Nanobody substitutions at an acidic helix of a DUF952 protein

The site on this DUF952 domain-containing protein from Chitinophagaceae poses a mixed chemical problem. A helix crowded with glutamates and aspartates lies beside hydrophobic side chains from a strand. A binder has to cover the nonpolar surface while compensating nearby carboxylates for the water it displaces.

The target sequence is: MDSQVIYHLTTVEEWEDAQDKGSYEPPSFQREGFVHCCTQEQLESVQERHFKGQENLVKLVIDPSLLNQKLQYDRDEQLQQEFPHVYGPLNLSAVIEIVFLAPITSDKENIDNRRVD

The starting binder, a nanobody (VHH), is: QLQLVESGGGLVQAGGSLRLSCTASGRTYTMGWFRQGPGKEREFVARIYWLGSLKYYADSVKGRFTISRDNAKNTLYLQMNSLKSEDTAVYYCAARSELSVSRLSEYSSWGKGTRVTVSS

Structure prediction before any mutation:
């Protein structure tokens, strides 16, 4: 597998909880059975559609070669795009970087991506 | 260095209430309260995550204590109701000042503590 990264957007609190538990399962995981991820090109759209105005948002940078669960690209019929899905809990060791994101504002500024050192 | 300063401790009769505060000198993520009673090891009381919506309590305080935070003031609170003599302890504020890519093992910063004495 190439080392191209994929991304997952979550909240600071969900990530804090994952750090305490030793693995990451977003709220939707119980119903759907996978973790929603996206590519670099899909990031802005995902943030705009699902997280507009959301404060305390973090971007998880994921190395697919470090995943301990199956990665599969599934088609979203509404968006006519394929999205990477991780079929199982996300192992923390696959997350190689965390970036705190500024909320998308009504003045249409670009997203301010910040690294967590 | 992140600094944590507790206040609000004191002497209270059983059945009474106290509110503890802890002011942080900077940005925090997970914050928590711990306590150490006479001759005992320090024990977990409660923790709260960044947004204040996810909270966890020790069984011994559930329903009686409420943890909350005000991020605009960098302040953590513990409302203690229906106090019992076994709640007598030094209460410590603790915080994690960083998010990381891996599991955190311990809190990175601790206050000096505030004393709570519950008389019968």
């Amino acid at each position: 597998m190439d080392s191209q990264v994929i991304y997952h957007l979550t909240t600071v609190e969900e990530w804090e909880d994952a750090q305490d538990k030793g693995s990451y399962e977003p709220p939707s995981f119980q119903r759907e059975g996978f973790v929603h991820c996206c590519t670099q090109e899909q990031l802005e759209s995902v943030q705009e559609r699902h997280f507009k105005g959301q404060e305390n948002l973090v971007k998880l940078v994921i190395d697919p070669s470090l995943l301990n669960q199956k990665l599969q690209y599934d088609r979203d019929e509404q968006l006519q795009q394929e999205f990477p899905h991780v079929y199982g809990p996300l192992n923390l060791s696959a997350v190689i970087e965390i970036v705190f994101l500024a909320p998308i504002t009504s003045d249409k500024e670009n997203i301010d991506n910040r690294r967590v050192d | 260095q992140l600094q944590l300063v507790e206040s609000g401790g004191g002497l209270v009769q059983a059945g009474g209430s106290l509110r503890l505060s802890c002011t942080a000198s900077g940005r925090t993520y997970t914050m928590g309260w711990f306590r150490q009673g006479p001759g005992k090891e320090r024990e977990f009381v409660a923790r709260i995550y960044w947004l204040g919506s996810l909270k966890y309590y020790a069984d011994s305080v559930k329903g009686r204590f409420t943890i909350s935070r005000d991020n605009a003031k960098n302040t953590l609170y513990l409302q203690m109701n229906s106090l019992k003599s076994e709640d007598t302890a030094v209460y410590y504020c603790a915080a994690r000042s960083e998010l990381s890519v891996s599991r955190l093992s311990e809190y990175s910063s601790w206050g000096k503590g505030t004393r709570v004495t519950v008389s019968s």

Nothing here has been measured; structures and outcomes are all computed predictions. Numbering is sequential along each chain and follows no antibody scheme.

Trial 1. The predicted effect of changing binder Tyr29 to Ala, in CDR1, is a reduction in binding relative to the starting design. Neither version can be placed reliably on the target, so contacts offer no explanation. Tyrosine stays.

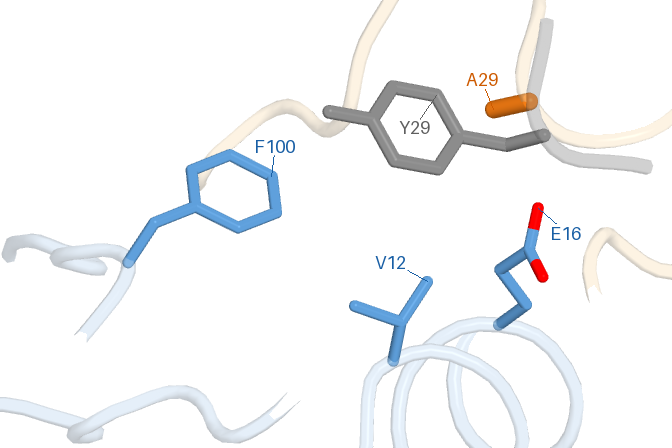
Binder Tyr29 to Ala, with the old side chain gray, the new one orange, and target Val12, Glu16 and Phe100 blue. These views use one predicted model apiece and draw its polar contacts as dashes; the description keeps to bonds found in a majority of the models.

Trial 2. Trp50 to Tyr, in CDR2, yields a binder predicted to grip the target far more firmly than the starting design. A defined complex emerges, with Tyr50 lying against target Val12 and its backbone hydrogen-bonded to Glu16. Perhaps the smaller ring lets the loop settle against the helix. This becomes the best design so far.

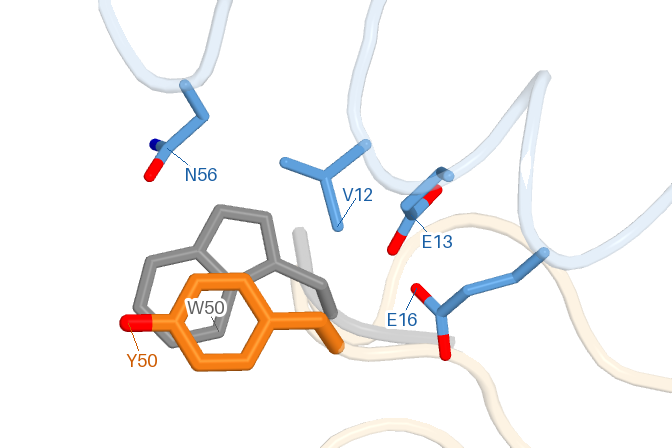
Binder Trp50 to Tyr, with target Val12, Glu13, Glu16 and Asn56.

Trial 3. The computed outcome of Glu98 to Leu, in CDR3, is a loss of binding against the best design so far. Neither side chain makes a lasting contact with the target, leaving the loss unexplained. Glutamate stays.

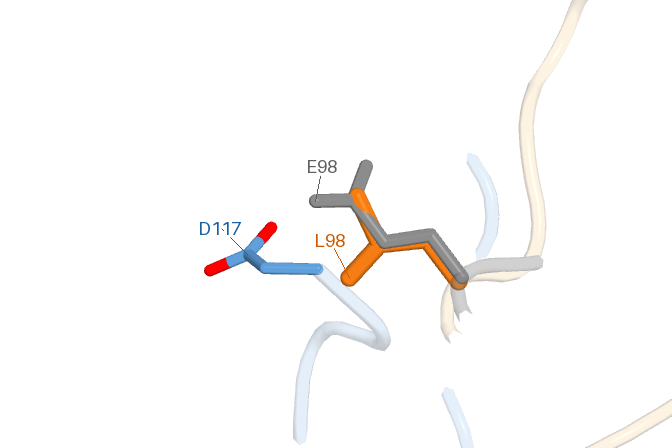
Binder Glu98 to Leu, with target Asp117.

Trial 4. Leu51 to Ser, in CDR2, is predicted to be unfavorable for binding. Leucine rests against target Glu13 and Asn56, with a backbone hydrogen bond to Glu13. Serine offers its own bond to Glu13, but the packing disappears, as do the backbone bonds from binder Gly52 and Ser53 to that glutamate. Leucine, which is kept, probably helps position the whole turn.

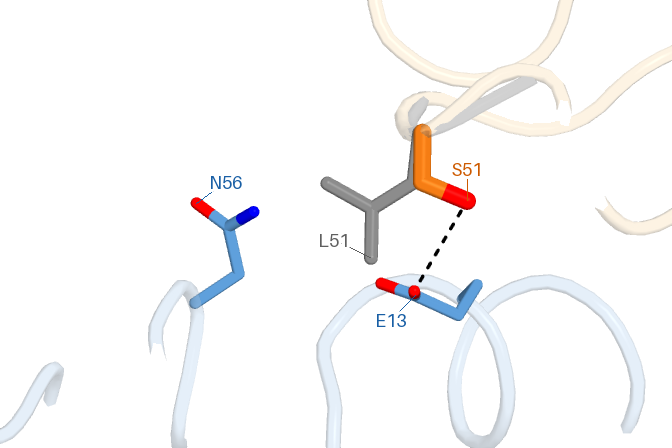
Binder Leu51 to Ser, with target Glu13 and Asn56.

Trial 5. The modelled effect of Tyr49 to Gly, in CDR2, is a large reduction in binding. The tyrosine lies along target Glu13, Glu16, Asp17 and Asp20 and hydrogen-bonds to the aspartates. With glycine, no reliable complex forms. A ring tipped with a hydrogen-bond donor seems well suited to this acidic face, and it is retained.

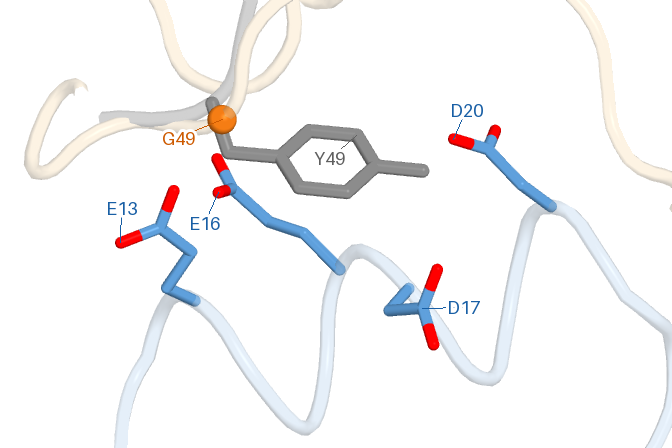
Binder Tyr49 to Gly, with target Glu13, Glu16, Asp17 and Asp20.

Trial 6. Ser100 to Lys together with Ser105 to Gly, both in CDR3, yields a binder expected to hold the target much more firmly. Ser100 hydrogen-bonds to target Trp15 and Gln19, whereas lysine bonds to the backbone of Leu92 and Val95 and lies against Ile98. Binder position 105, previously unengaged, now makes a backbone-to-backbone bond with target Gln19. Other contacts shift too: binder Leu51 gains target Val12 as binder Tyr29 loses it, binder Leu54 moves its packing from target Glu13 to Asp17, and the backbone of binder Leu99 bonds to target Trp15. The credit cannot be divided, and both substitutions carry forward.

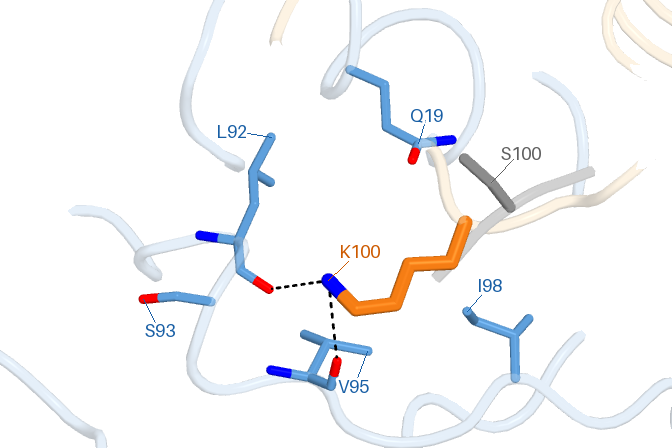
Binder Ser100 to Lys, with target Gln19, Leu92, Ser93, Val95 and Ile98.

Trial 7. The predicted outcome of Tyr29 to Thr in CDR1 with Gly52 to Tyr in CDR2 is a large loss of binding. Beforehand, Tyr29 touches target Phe100 and the Gly52 backbone bonds to target Glu13; afterward, the binder has no dependable placement. Losing the ring at 29, crowding the turn at 52, or both could be responsible. Neither substitution is kept.

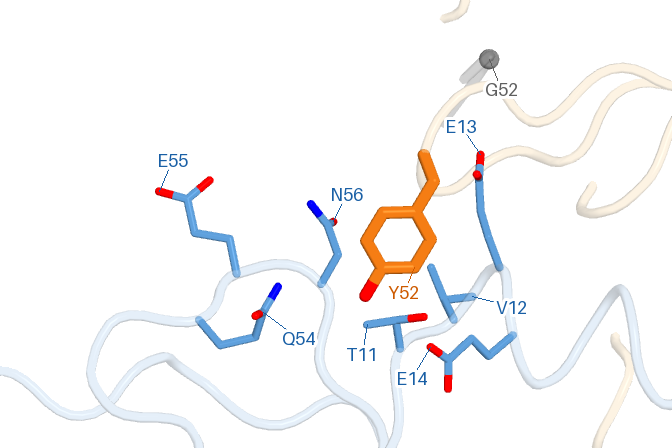
Binder Gly52 to Tyr, laid onto the earlier design's pose, with target Val12, Glu13, Glu14 and Asn56 among the residues drawn.

Trial 8. Leu99 to Tyr, in CDR3, is computed to be strongly unfavorable for binding. Leucine sits among target Trp15, Ile98 and Phe100 while its backbone bonds to Trp15 and Gln19. With tyrosine the complex becomes uncertain, suggesting that this hydrophobic patch cannot accommodate a longer, polar-tipped side chain. Leucine stays.

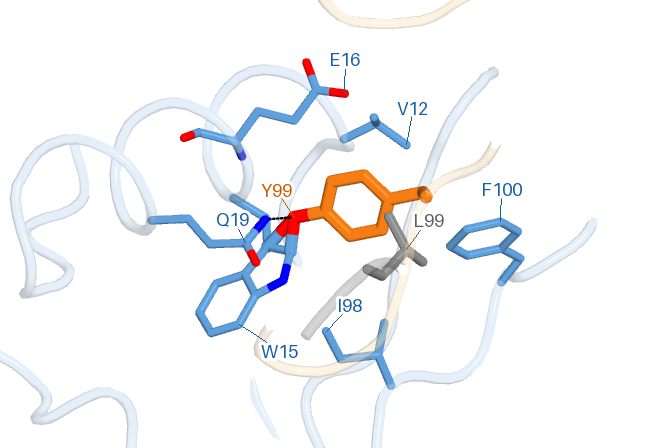
Binder Leu99 to Tyr, with target Val12, Trp15, Glu16, Gln19, Ile98 and Phe100.

Trial 9. The predicted effect of Ser102 to Val, in CDR3, is about neutral for binding. Neither residue steadily engages the target, so the added nonpolar surface presumably has nothing to cover. The best design so far keeps serine.

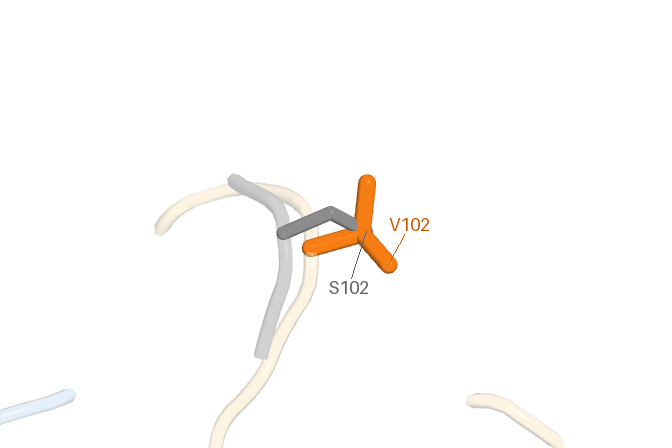
Binder Ser102 to Val, with no target residue near enough to draw.

Trial 10. Tyr29 to Gly in CDR1 with Leu51 to Ser in CDR2 yields a binder modelled to grip far less firmly. The pair removes the ring that meets target Phe100 and the leucine that covers target Val12, Glu13 and Asn56, and no convincing arrangement remains. Serine alone is harmful in trial 4, but its share here is unknown. Both are discarded.

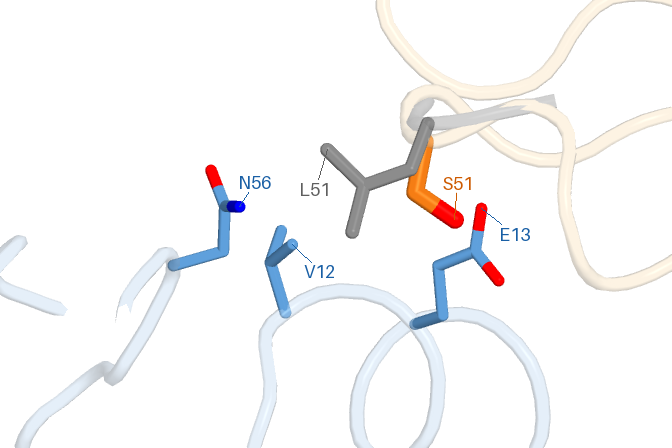
Binder Leu51 to Ser, laid onto the earlier design's pose, with target Val12, Glu13 and Asn56.

Trial 11. The expected outcome of Tyr50 to Arg, in CDR2, is a loss of binding. The backbone bond to target Glu16 survives, but both this position and binder Leu51 lose contact with target Val12. Arginine finds no salt bridge despite the nearby acids, so it apparently gives up nonpolar contact for nothing. Tyrosine remains.

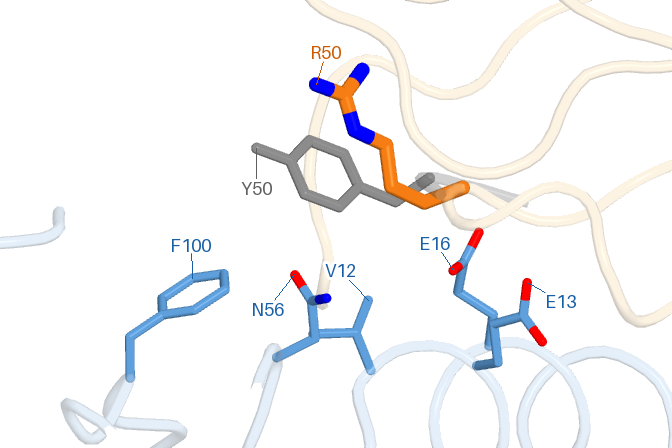
Binder Tyr50 to Arg, with target Val12, Glu13, Glu16, Asn56 and Phe100.

Trial 12. Leu104 to Lys, in CDR3, is predicted to be favorable for binding. Leucine touches only target Gly22, while lysine extends across Asp20, Lys21 and Gly22. Its positive charge may suit the C-terminal end of this acidic helix, although no salt bridge appears. Binder Leu99 loses its backbone bond to target Gln19, and binder Lys100 its contact with target Ile98, yet this becomes the best design so far.

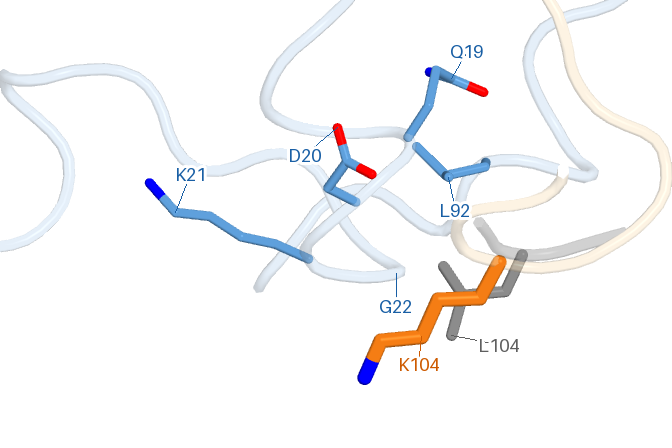
Binder Leu104 to Lys, with target Gln19, Asp20, Lys21, Gly22 and Leu92.

Trial 13. The computed effect of Leu51 to Asn, in CDR2, is a large reduction in binding. Asparagine touches and hydrogen-bonds to target Glu13 but lacks leucine's contacts with Val12 and Asn56. As with serine, binder Gly52 and Ser53 lose their backbone bonds to target Glu13. Since asparagine is close to leucine in size, nonpolar character seems to be what supports the turn. Leucine is kept.

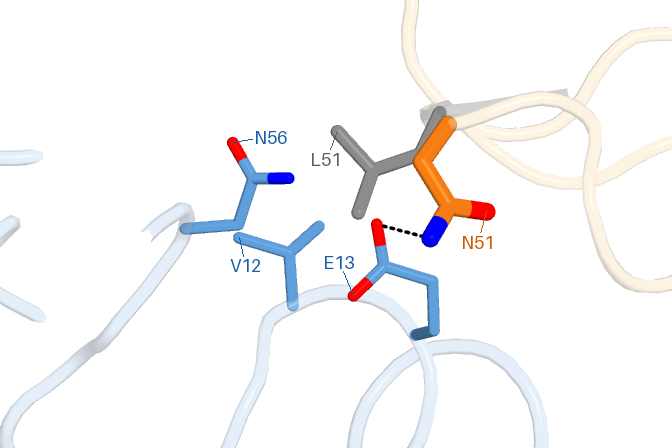
Binder Leu51 to Asn, with target Val12, Glu13 and Asn56.

Trial 14. Lys100 to Glu, in CDR3, yields a binder predicted to hold on far less firmly. The bonds to the backbone of target Leu92 and Val95 give way to bonds from the residue's own backbone to target Trp15 and Gln19, as seen with serine. Binder Leu51, Leu54 and Leu99 also lose the contacts gained in trial 6. The likely reason is that lysine can donate hydrogen bonds to backbone carbonyls and a carboxylate cannot. Lysine stays.

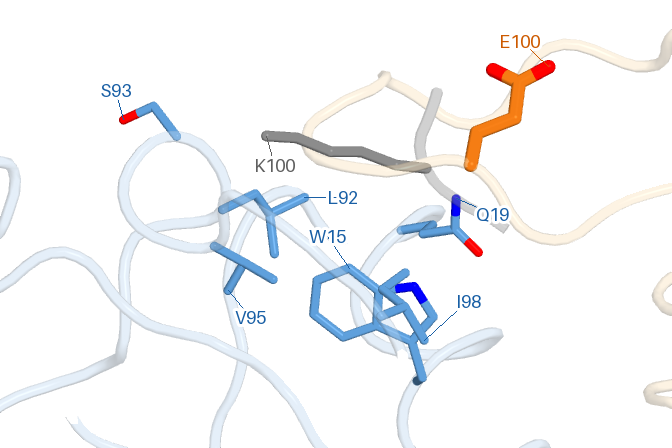
Binder Lys100 to Glu, with target Trp15, Gln19, Leu92, Ser93, Val95 and Ile98.

Trial 15. The modelled outcome of Lys104 to Asn, in CDR3, is a loss of binding. Where lysine spans target Asp20, Lys21 and Gly22, asparagine only grazes Gln19, Gly22 and Leu92. The contacts surrendered in trial 12 return without making up the difference, suggesting that lysine's reach or charge is worth more. It is retained.

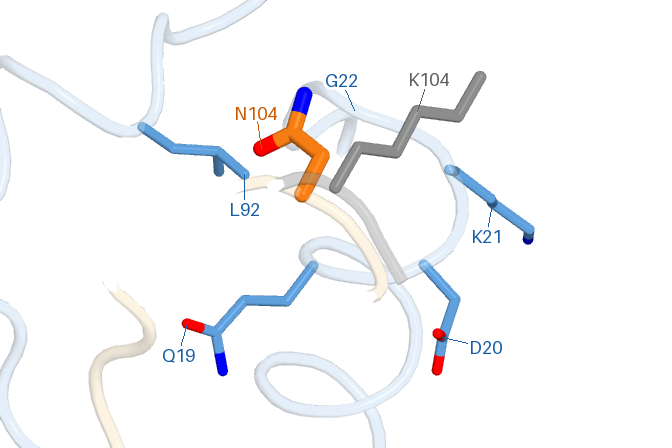
Binder Lys104 to Asn, with target Gln19, Asp20, Lys21, Gly22 and Leu92.

Trial 16. Tyr29 to Met, in CDR1, is predicted to be highly unfavorable for binding. Tyrosine meets only target Phe100, whereas methionine also reaches Val12, Glu16 and Ile98. However, binder Leu99 loses its packing against target Trp15, and binder Leu54 against target Asp17. Methionine may intrude on the patch that Leu99 occupies, gaining contacts at the expense of overall fit. Tyrosine stays.

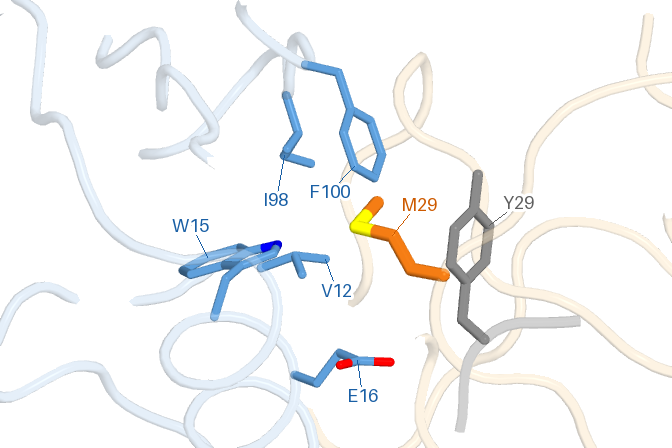
Binder Tyr29 to Met, with target Val12, Trp15, Glu16, Ile98 and Phe100.

The best design overall comes from trial 12 and carries Trp50 to Tyr, Ser100 to Lys, Leu104 to Lys and Ser105 to Gly. It has a confidently modelled interface and is predicted to bind far better than the start.

Its sequence is: QLQLVESGGGLVQAGGSLRLSCTASGRTYTMGWFRQGPGKEREFVARIYYLGSLKYYADSVKGRFTISRDNAKNTLYLQMNSLKSEDTAVYYCAARSELKVSRKGEYSSWGKGTRVTVSS

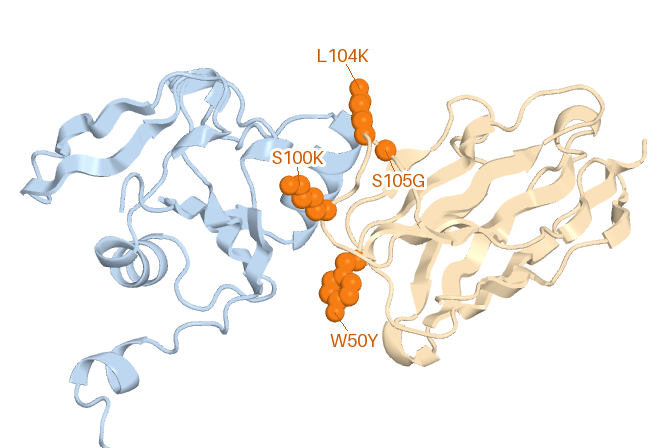
The final complex, with the target pale blue, the binder pale orange and the side chains that differ from the start as orange spheres.

Along the target's acidic helix, the predictions favor hydrogen-bond donors supported by nonpolar packing. In the binder, that means tyrosine at 49 to meet target Asp17 and Asp20, tyrosine over tryptophan or arginine at 50, and leucine at 51, in a turn whose backbone holds target Glu13. Binder Arg47 and Arg96 add salt bridges to target Asp20, though no trial tests them.

At the hydrophobic patch around target Phe100, the predictions favor leucine at binder position 99 and tyrosine at 29. They also favor lysine at 100 to reach the target's backbone and at 104 to cover the helix end; glycine at 105 accompanies these but is never tested alone. They argue against small polar residues at 51, removing the ring at 49, tyrosine at 99, methionine at 29, glutamate at 100 and asparagine at 104. A new contact is no guarantee of better predicted binding, so each substitution has to be weighed with what its neighbors gain and lose.